A tyrosine sits beside a leucine-lined patch on the target, an acyl-CoA dehydratase activase-related protein from Eggerthella. This patch and a long helix near the end of the chain form the site for a 65-residue minibinder. All structures and binding effects described here are computed, not measured.

Target sequence: MASPGFPLRAAADGPRRIGMPRALLHYRYGTLWTTFFEALGCDVVLSDPTDRSTVAHGDALSNDECCLASKIYLGHVASLVDSDACDAVFVPSIANVGRRRGFCTKFQALPDLVANTFADQRIEVLSCLANEVDEHKSMKDALIELATQRYTGPREAKRAWKAAARAQEQAERAATLRQTRALSQLEA

Starting binder: MTDEQLKKFAEEVLEGPDGEEGLKFLEKHPDVLKRIKDEYSVRIIDVAMSGDTESAKKIVEFLKQ

Modelled complex:
Amino acid sequence: MASPGFPLRAAADGPRRIGMPRALLHYRYGTLWTTFFEALGCDVVLSDPTDRSTVAHGDALSNDECCLASKIYLGHVASLVDSDACDAVFVPSIANVGRRRGFCTKFQALPDLVANTFADQRIEVLSCLANEVDEHKSMKDALIELATQRYTGPREAKRAWKAAARAQEQAERAATLRQTRALSQLEA
Amino acid sequence: MTDEQLKKFAEEVLEGPDGEEGLKFLEKHPDVLKRIKDEYSVRIIDVAMSGDTESAKKIVEFLKQ
């Protein structure tokens, strides 16, 4: 029978200050990811919204074969690295989850791109793999696994997921309401 | 349209879950469309690339007009 208050196992070596590039799938899953890491005790640092300087920074770091989406993403990572405010950047690899369809289907894997681009920097690329077809691993499974490996025990990881999933669902509903209200107000 | 209203439109409508509703608004308001192209185009392209391929193509092509 497990003792009450049994300490979480492991050298919980996960980075505490987590930079999150405000680009690509962050627009869809940002609340999920932010709430998840906050529930694990992390401090989340969000990059600033995309602007032309973001593109300019990414372009300077990339070759001519990088598409605009990749350049924007690298610009966000660069701003987080330059800020010196985070220990790691969260760059998940997400494919074939739910109804996921996007430009990313022909896209170079973002974690590898970021790791190669910033190889000489003191930043960790914190990643997980979600692919329901090839790996049979949902985003839920991937995040719980990451948390269990780097931060806490299985119960706390599942608790963090439940909080994050609830927050994400609420955020999606709130975004729909905000869009509807904003359109109504602007058309008046 | 004030700068604040334009920011609200970009953030809550164009970046919102139904991008086509934003495009319908822009079709009726060419002055707003010009400001969006001038001031928010890179950001809106970034958001579009987070969505499905067909929706993203529509938004990108519309902004190129």
């Amino acid at each position: 029978m497990a003792s009450p208050g049994f300490p979480l196992r492991a050298a919980a070596d996960g980075p505490r200050r987590i930079g999150m590039p405000r680009a690509l799938l962050h627009y869809r899953y940002g609340t999920l990811w932010t709430t998840f890491f906050e529930a694990l005790g992390c401090d989340v640092v969000l990059s600033d919204p995309t602007d032309r300087s973001t593109v300019a920074h990414g372009d300077a770091l990339s070759n001519d074969e990088c598409c605009l989406a990749s350049k924007i993403y690298l610009g966000h990572v660069a701003s987080l690295v330059d800020s010196d405010a985070c220990d790691a950047v969260f760059v998940p690899s997400i494919a074939n989850v739910g109804r996921r369809r996007g430009f990313c289907t022909k896209f170079q894997a973002l974690p590898d791109l970021v790791a190669n681009t910033f190889a000489d920097q003191r930043i960790e690329v914190l990643s997980c793999l979600a692919n329901e077809v090839d790996e049979h691993k949902s985003m839920k499974d991937a995040l719980i696994e990451l948390a269990t490996q780097r931060y806490t025990g299985p119960r706390e990881a599942k608790r963090a997921w439940k909080a994050a999933a609830r927050a994400q669902e609420q955020a999606e509903r709130a975004a729909t309401l905000r869009q509807t209200r904003a359109l109504s107000q602007l058309e008046a | 349209m004030t700068d604040e209203q334009l920011k609200k439109f970009a953030e809550e409508v164009l970046e919102g879950p139904d991008g086509e509703e934003g495009l319908k608004f822009l079709e009726k308001h060419p002055d707003v469309l010009k400001r969006i192209k001038d001031e928010y185009s890179v950001r809106i392209i970034d958001v579009a690339m987070s969505g499905d391929t067909e929706s993203a193509k529509k938004i990108v092509e519309f902004l190129k007009q």

At the start, the binder's helix 3 lies against the patch, where its Asp46 hydrogen-bonds to the target's Tyr27, Thr50 and the backbone of Leu24. Binder helices 1 and 2 and the loop between them meet the long target helix around Ala175 to Glu187. Every mutation is in the binder, and each variant is compared with the working design, the best one so far.

Do V13S and A48Y make this a weaker binder of the target?

Result: Yes, far weaker by prediction, with no reliable pose. In helix 1, Val13 rests on the target's Ala182 and Leu183 and makes a backbone hydrogen bond to Gln179. Serine offers less nonpolar surface, while tyrosine adds bulk where helix 3's Ala48 only grazes target Phe103. Either could be responsible.

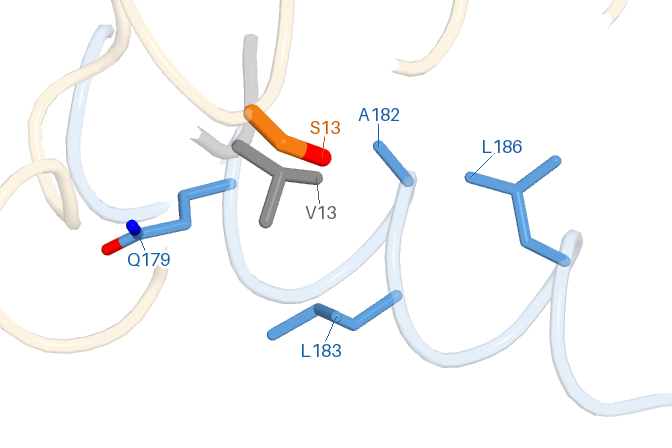
V13S, laid onto the earlier design's pose near target Gln179, Ala182, Leu183 and Leu186, with the old side chain gray, the new one orange and target residues blue. These views use one predicted model apiece and draw its polar contacts as dashes; the text counts only contacts that most of the models share.

Is predicted binding lower or higher after R43L and M49I?

Result: Much lower, and the binder finds no convincing placement. Both positions are in helix 3, where Arg43 lies against target Pro49 and Thr50, and Met49 against Ala69 and Phe103. Branched isoleucine may fit poorly where flexible methionine fits, though the loss of arginine could matter too.

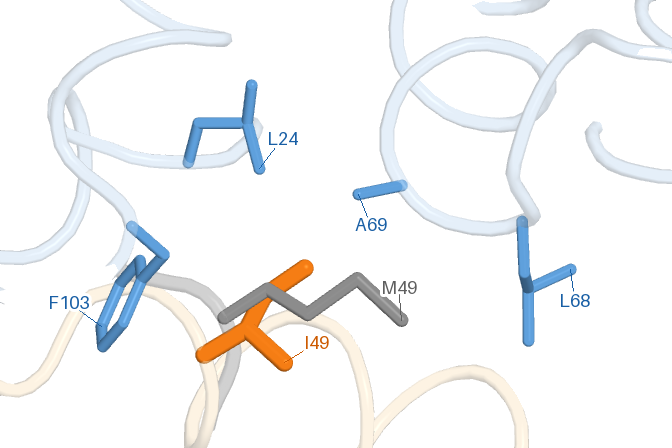
M49I beside target Leu24, Leu68, Ala69 and Phe103.

What is the verdict on E21K, F25Y and V42W?

Result: Beneficial in the model, and this becomes the working design. In helix 3, Val42 reached only target Val55, whereas tryptophan spreads over Asp51, Arg52, Val55 and Leu68. In helix 2, Lys21 keeps the contact with target Leu183, and Tyr25 holds Leu186 but lets go of Leu183 and Glu187. Some helix 1 packing also disappears. The broad tryptophan ring is a plausible source of the gain, but it is not tested alone.

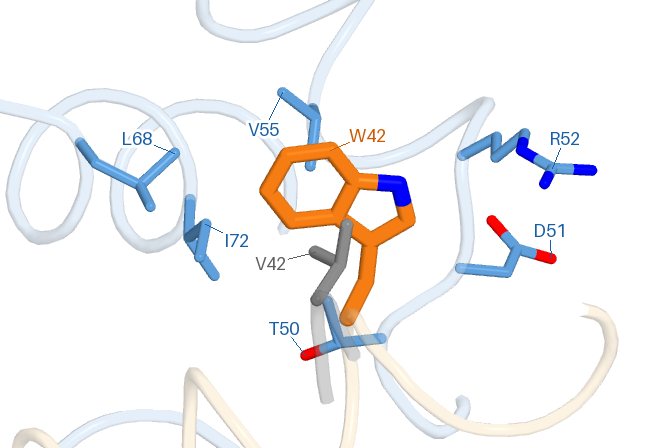
V42W among target Thr50, Asp51, Arg52, Val55, Leu68 and Ile72.

Would dropping the F9L and D38L variant mean missing a better binder?

Result: No, predicted binding declines. In helix 1, Phe9 sits on target Leu186, and leucine adds Ala182 and Gln185. However, the binder's Glu12 loses its packing on target Arg178, and its Pro17 slips off Ala175 and Gln179. Leu38 in helix 3 gives up the aspartate's faint contact with target Arg52. Touching more residues at one position need not improve the whole interface.

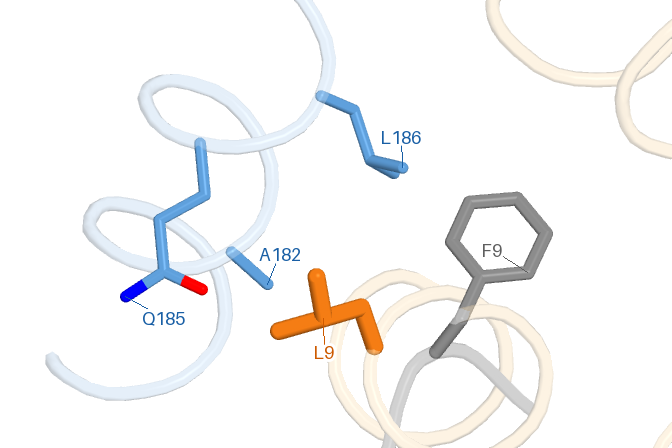
F9L with target Ala182, Gln185 and Leu186.

Is the P17E and R43M variant a poorer binder than the working design?

Result: Yes, it is predicted to be poorer, and the pose shifts. The loop residue Pro17 lay on target Ala175, Thr176 and Gln179. Glutamate instead hydrogen-bonds to Thr31 and meets Ala171 and Glu172. Met43 makes no lasting contact, and the binder's Trp42 and Asp46 lose some packing. Proline's rigid ring may help keep the binder in register.

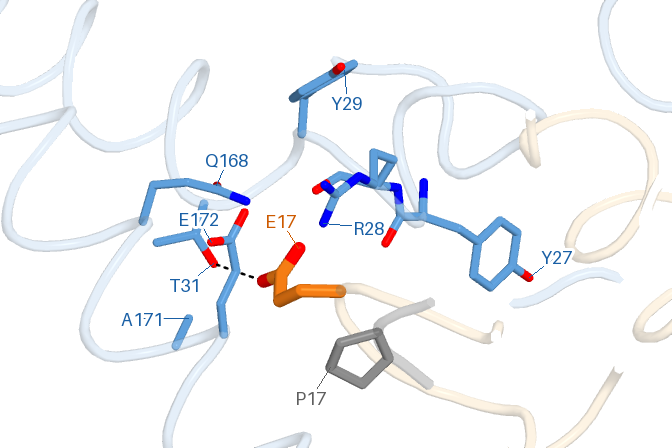
P17E, with the old binder laid onto the new pose, near target Tyr27, Thr31, Ala171 and Glu172.

Do V13M, D18P and Y25L weaken the binder?

Result: Yes, the model ranks it far lower and cannot place it with confidence. All three positions face the long target helix: Val13 and the loop residue Asp18 make backbone hydrogen bonds to Gln179, and Tyr25 covers Leu186. Methionine may be too long for valine's place, and proline restricts the backbone and removes its amide hydrogen.

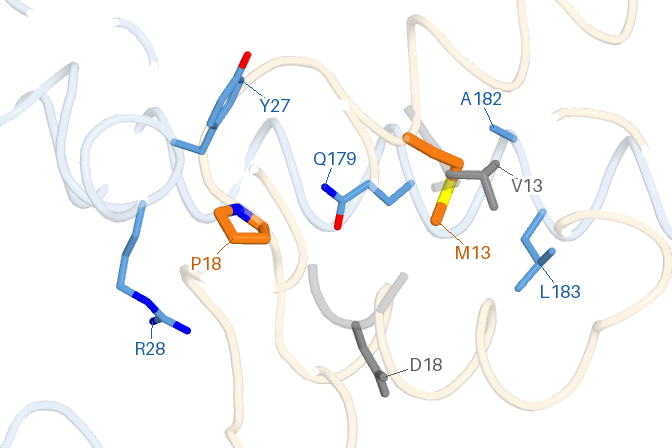
V13M and D18P near target Gln179, Ala182 and Leu183.

Is modelled binding lower or higher after D18P, Y25D and D52E?

Result: Far lower, with no dependable pose. Proline again alters the loop that meets target Gln179, and aspartate puts a charge where Tyr25 covered nonpolar Leu186. D52E looks milder, lengthening a loop residue that only brushes target Arg101 and Gly102, but the effects cannot be separated.

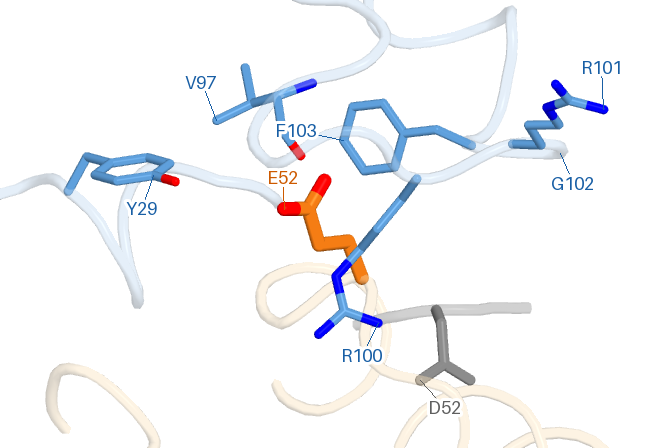
D52E near target Arg100, Arg101, Gly102 and Phe103.

How do D18H and K21F fare?

Result: They are predicted to be strongly detrimental, leaving the pose uncertain. Asp18 bonds to target Gln179 through the backbone, but its side chain may help shape the turn. Lys21 lies on target Leu183, which might seem to suit phenylalanine, so the earlier contacts offer no clear explanation.

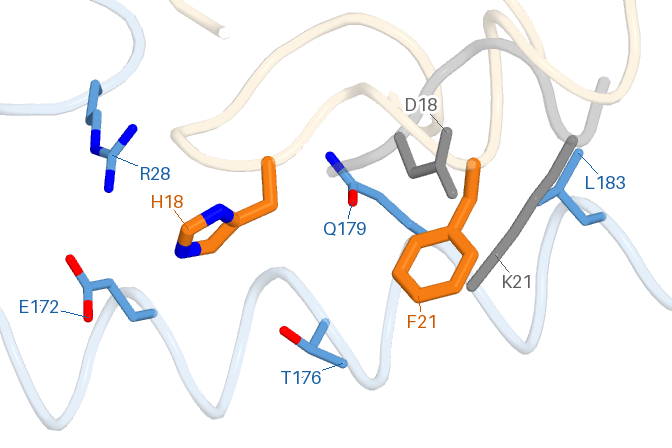
K21F and D18H near target Arg28, Thr176, Gln179 and Leu183.

Would setting aside G19M and K64L mean missing a better binder?

Result: Yes, this variant is predicted to bind better and becomes the working design. In helix 2, Gly19 skimmed target Gln179, and methionine skims Arg28 instead. In helix 4, Lys64 had no stable contact, while leucine just reaches target Leu68. The binder's Met49 now packs on Leu68 too, although Arg43 leaves Thr50. The new contacts are light, so the gain may come from a steadier helix or better nonpolar cover around Leu68.

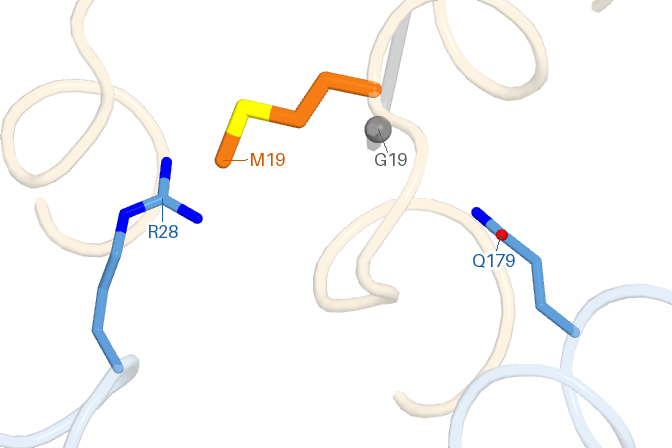
G19M with target Arg28 and Gln179.

Is the P17N and L64I variant a poorer binder than the working design?

Result: Yes, poorer in the prediction. Asn17 hydrogen-bonds to target Thr176 but gives up proline's packing along Ala175, Thr176 and Gln179. Ile64 loses the light touch on target Leu68. As with glutamate at position 17, a new hydrogen bond accompanies a net loss.

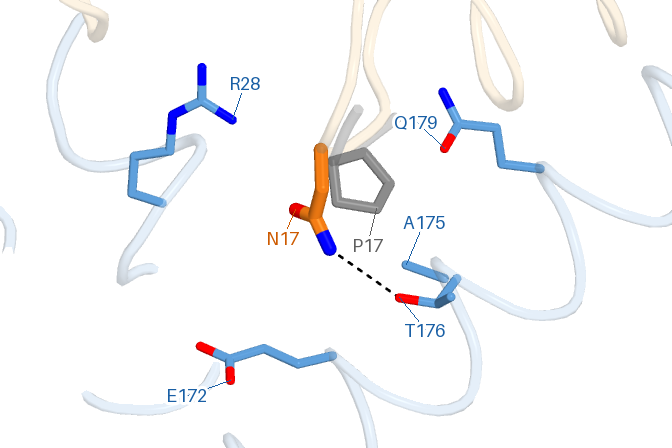
P17N near target Ala175, Thr176 and Gln179.

Do F9Y and I45Q make this a weaker binder?

Result: Yes, it is computed to be weaker. Tyr9 still rests on target Leu186, and Gln45 in helix 3 grazes Leu68 just as isoleucine did. The contacts do not explain the decline, though both mutations add polar groups beside leucines.

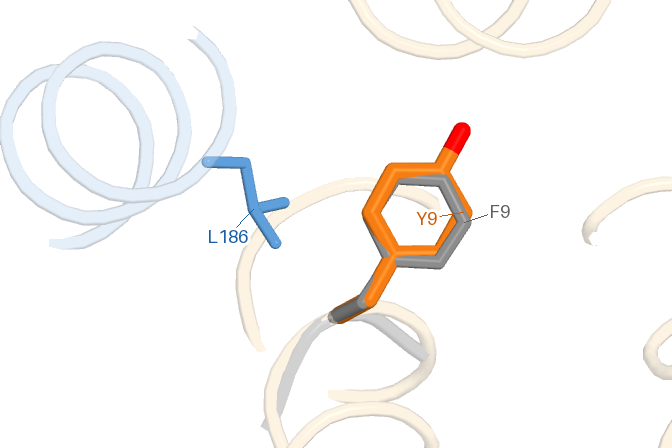
F9Y against target Leu186.

Is predicted binding lower or higher after K8F and E12A?

Result: Lower. In helix 1, Phe8 trades lysine's hydrogen bond to target Gln185 for packing on Ala182. Ala12 still touches target Arg178 but lacks glutamate's complementary charge. This face of the target helix may prefer polar partners.

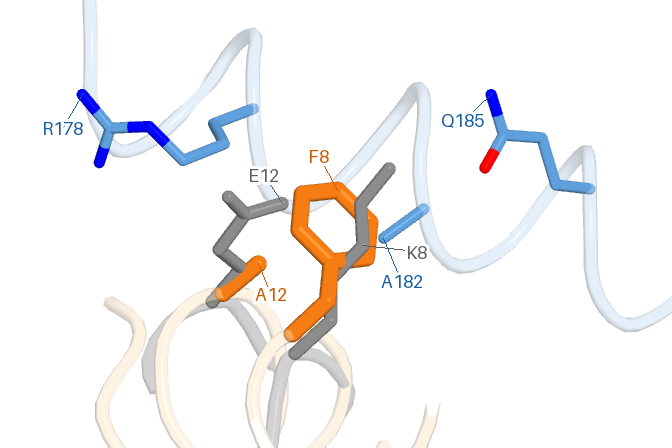
E12A and K8F beside target Arg178, Ala182 and Gln185.

What is the verdict on F9W and E12M?

Result: Strongly detrimental in the model. Trp9 stays on target Leu186 and gains no new partner despite its size. Met12 lies on target Ala182, leaving the Arg178 contact that glutamate made. Losing the acid may contribute, but the contact changes are modest for so large a drop.

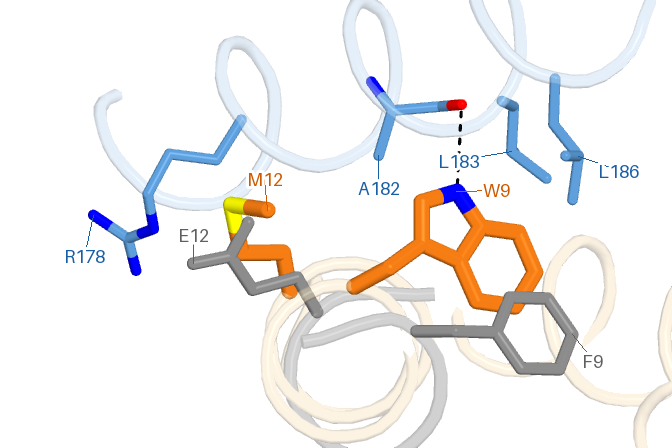
E12M and F9W near target Arg178, Ala182, Leu183 and Leu186.

Would discarding F9I and D52Y mean missing a better binder?

Result: No, binding is expected to fall. Like leucine, Ile9 reaches target Ala182, Gln185 and Leu186, and again the binder's Glu12 and Pro17 lose packing. In the working design, Asp52 forms a salt bridge with target Arg100, which tyrosine reduces to a glancing contact. A new salt bridge from binder Glu15 to target Arg178 evidently does not compensate.

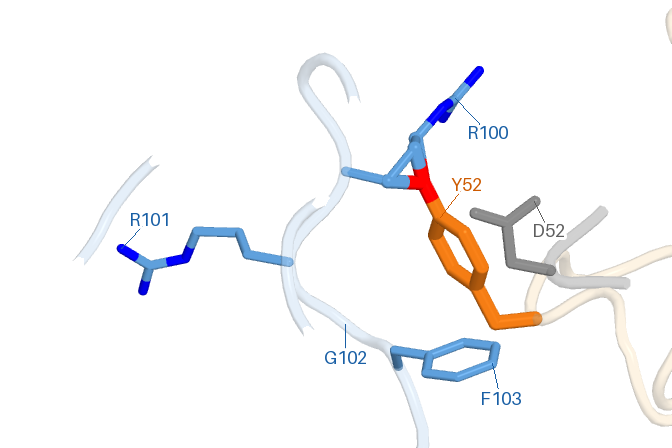
D52Y near target Arg100, Arg101, Gly102 and Phe103.

Is the K21D and R43Y variant a poorer binder than the working design?

Result: Yes, far poorer by prediction, with no trustworthy pose. Aspartate lacks the longer carbon chain that lysine, and glutamate before it, could lay on target Leu183. Tyrosine brings a rigid ring to where Arg43 meets target Pro49. Either might disturb the fit.

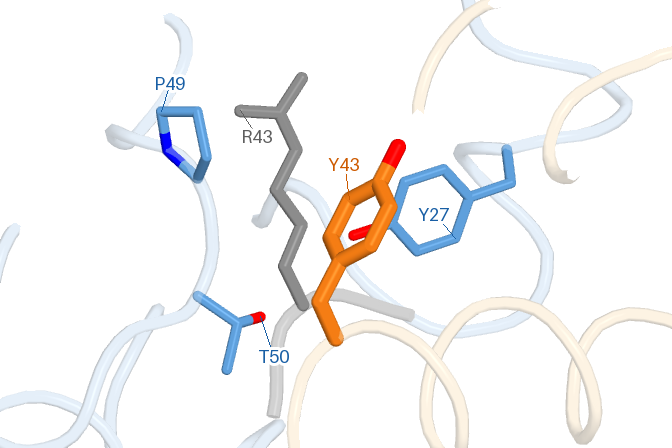
R43Y near target Tyr27, Pro49 and Thr50.

Do E12L and Y25D weaken the binder?

Result: Yes, predicted binding drops sharply and the placement becomes unreliable. Leucine removes the acid beside target Arg178, while aspartate replaces the ring on Leu186 with a charge. Both appear to mismatch the surface they face.

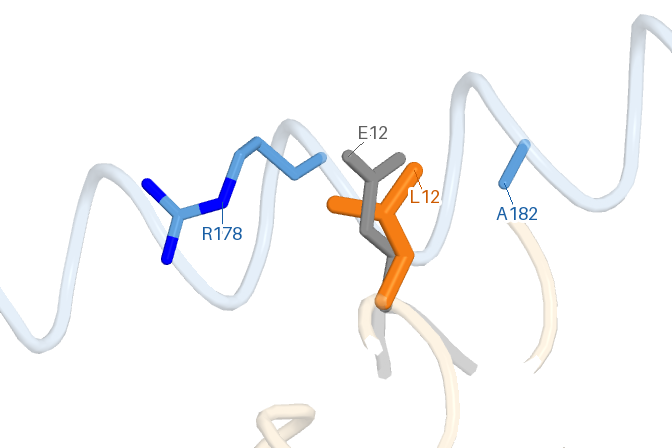
E12L beside target Arg178 and Ala182.

Is computed binding lower or higher after R43E and G51D?

Result: Higher, and this becomes the working design. Glu43 keeps the packing on target Pro49 and adds a backbone-to-backbone hydrogen bond with Thr50. In the loop after helix 3, Gly51 hardly reached target Arg28, whereas aspartate forms a salt bridge with it. The binder's Met49 also gains target Leu24. Added negative charge may suit this arginine-bearing site, though neither mutation can take sole credit.

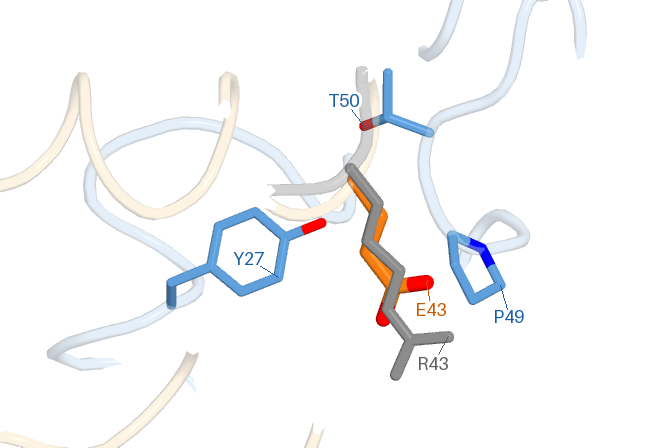
R43E near target Tyr27, Pro49 and Thr50.

How do E12A and M49K fare?

Result: They are strongly detrimental in the prediction, and no clear pose emerges. Met49 nestles among target Leu24, Leu68 and Ala69, where lysine would probably bury an unpaired charge. Alanine again removes the acid next to target Arg178.

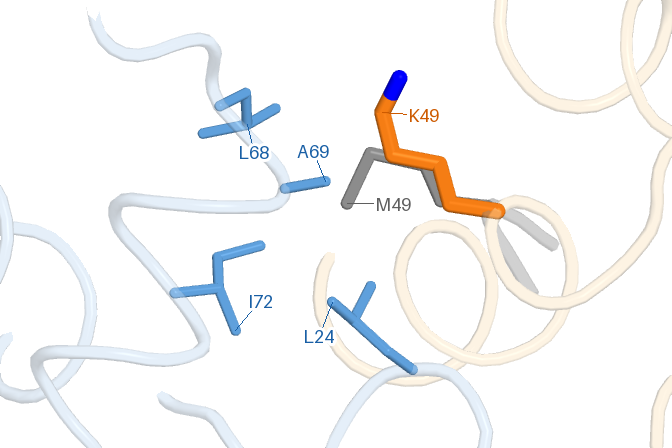
M49K among target Leu24, Leu68, Ala69 and Ile72.

The best design overall carries E21K, F25Y, V42W, G19M, K64L, R43E and G51D. It is predicted to bind far better than the starting binder, with a confidently modelled interface.

Final binder: MTDEQLKKFAEEVLEGPDMEKGLKYLEKHPDVLKRIKDEYSWEIIDVAMSDDTESAKKIVEFLLQ

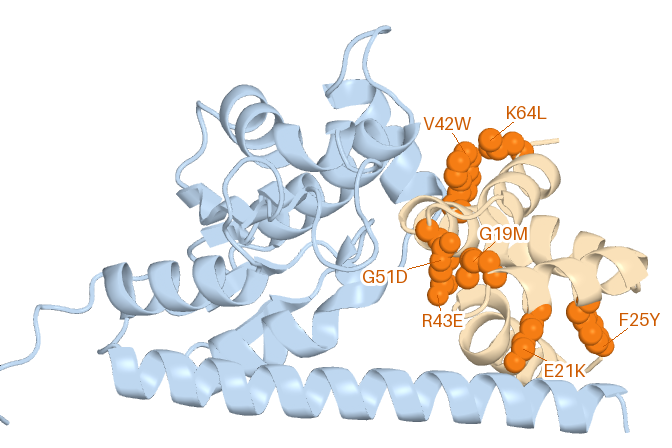
The final complex, with the target pale blue, the binder pale orange and side chains that differ from the start as orange spheres.

What does this target want from a binder? Because mutations always come in groups, each preference is an inference. At the leucine-lined patch, the predictions favor a large aromatic at binder position 42, spanning target Val55 and Leu68, and flexible, nonpolar Met49, with Leu64 nearby. Binder Asp46, never mutated, hydrogen-bonds to target Thr50 and the Leu24 backbone, while Val47 rests on Tyr27. Around the edge, the predictions favor acids: binder Glu43 by target Pro49, Asp51 paired with target Arg28, and Asp52 retained in the loop.

Along the long target helix, they favor binder Phe9 and Tyr25 on Leu186, compact Val13 on Ala182 and Leu183, Lys21 on Leu183, and Glu12 beside Arg178. The Pro17 and Asp18 loop is best left intact at Gln179. The predictions argue against charge at binder positions 25 and 49, nonpolar replacements for Glu12, and leucine, methionine or tyrosine at 43, as well as trading established packing for a lone hydrogen bond.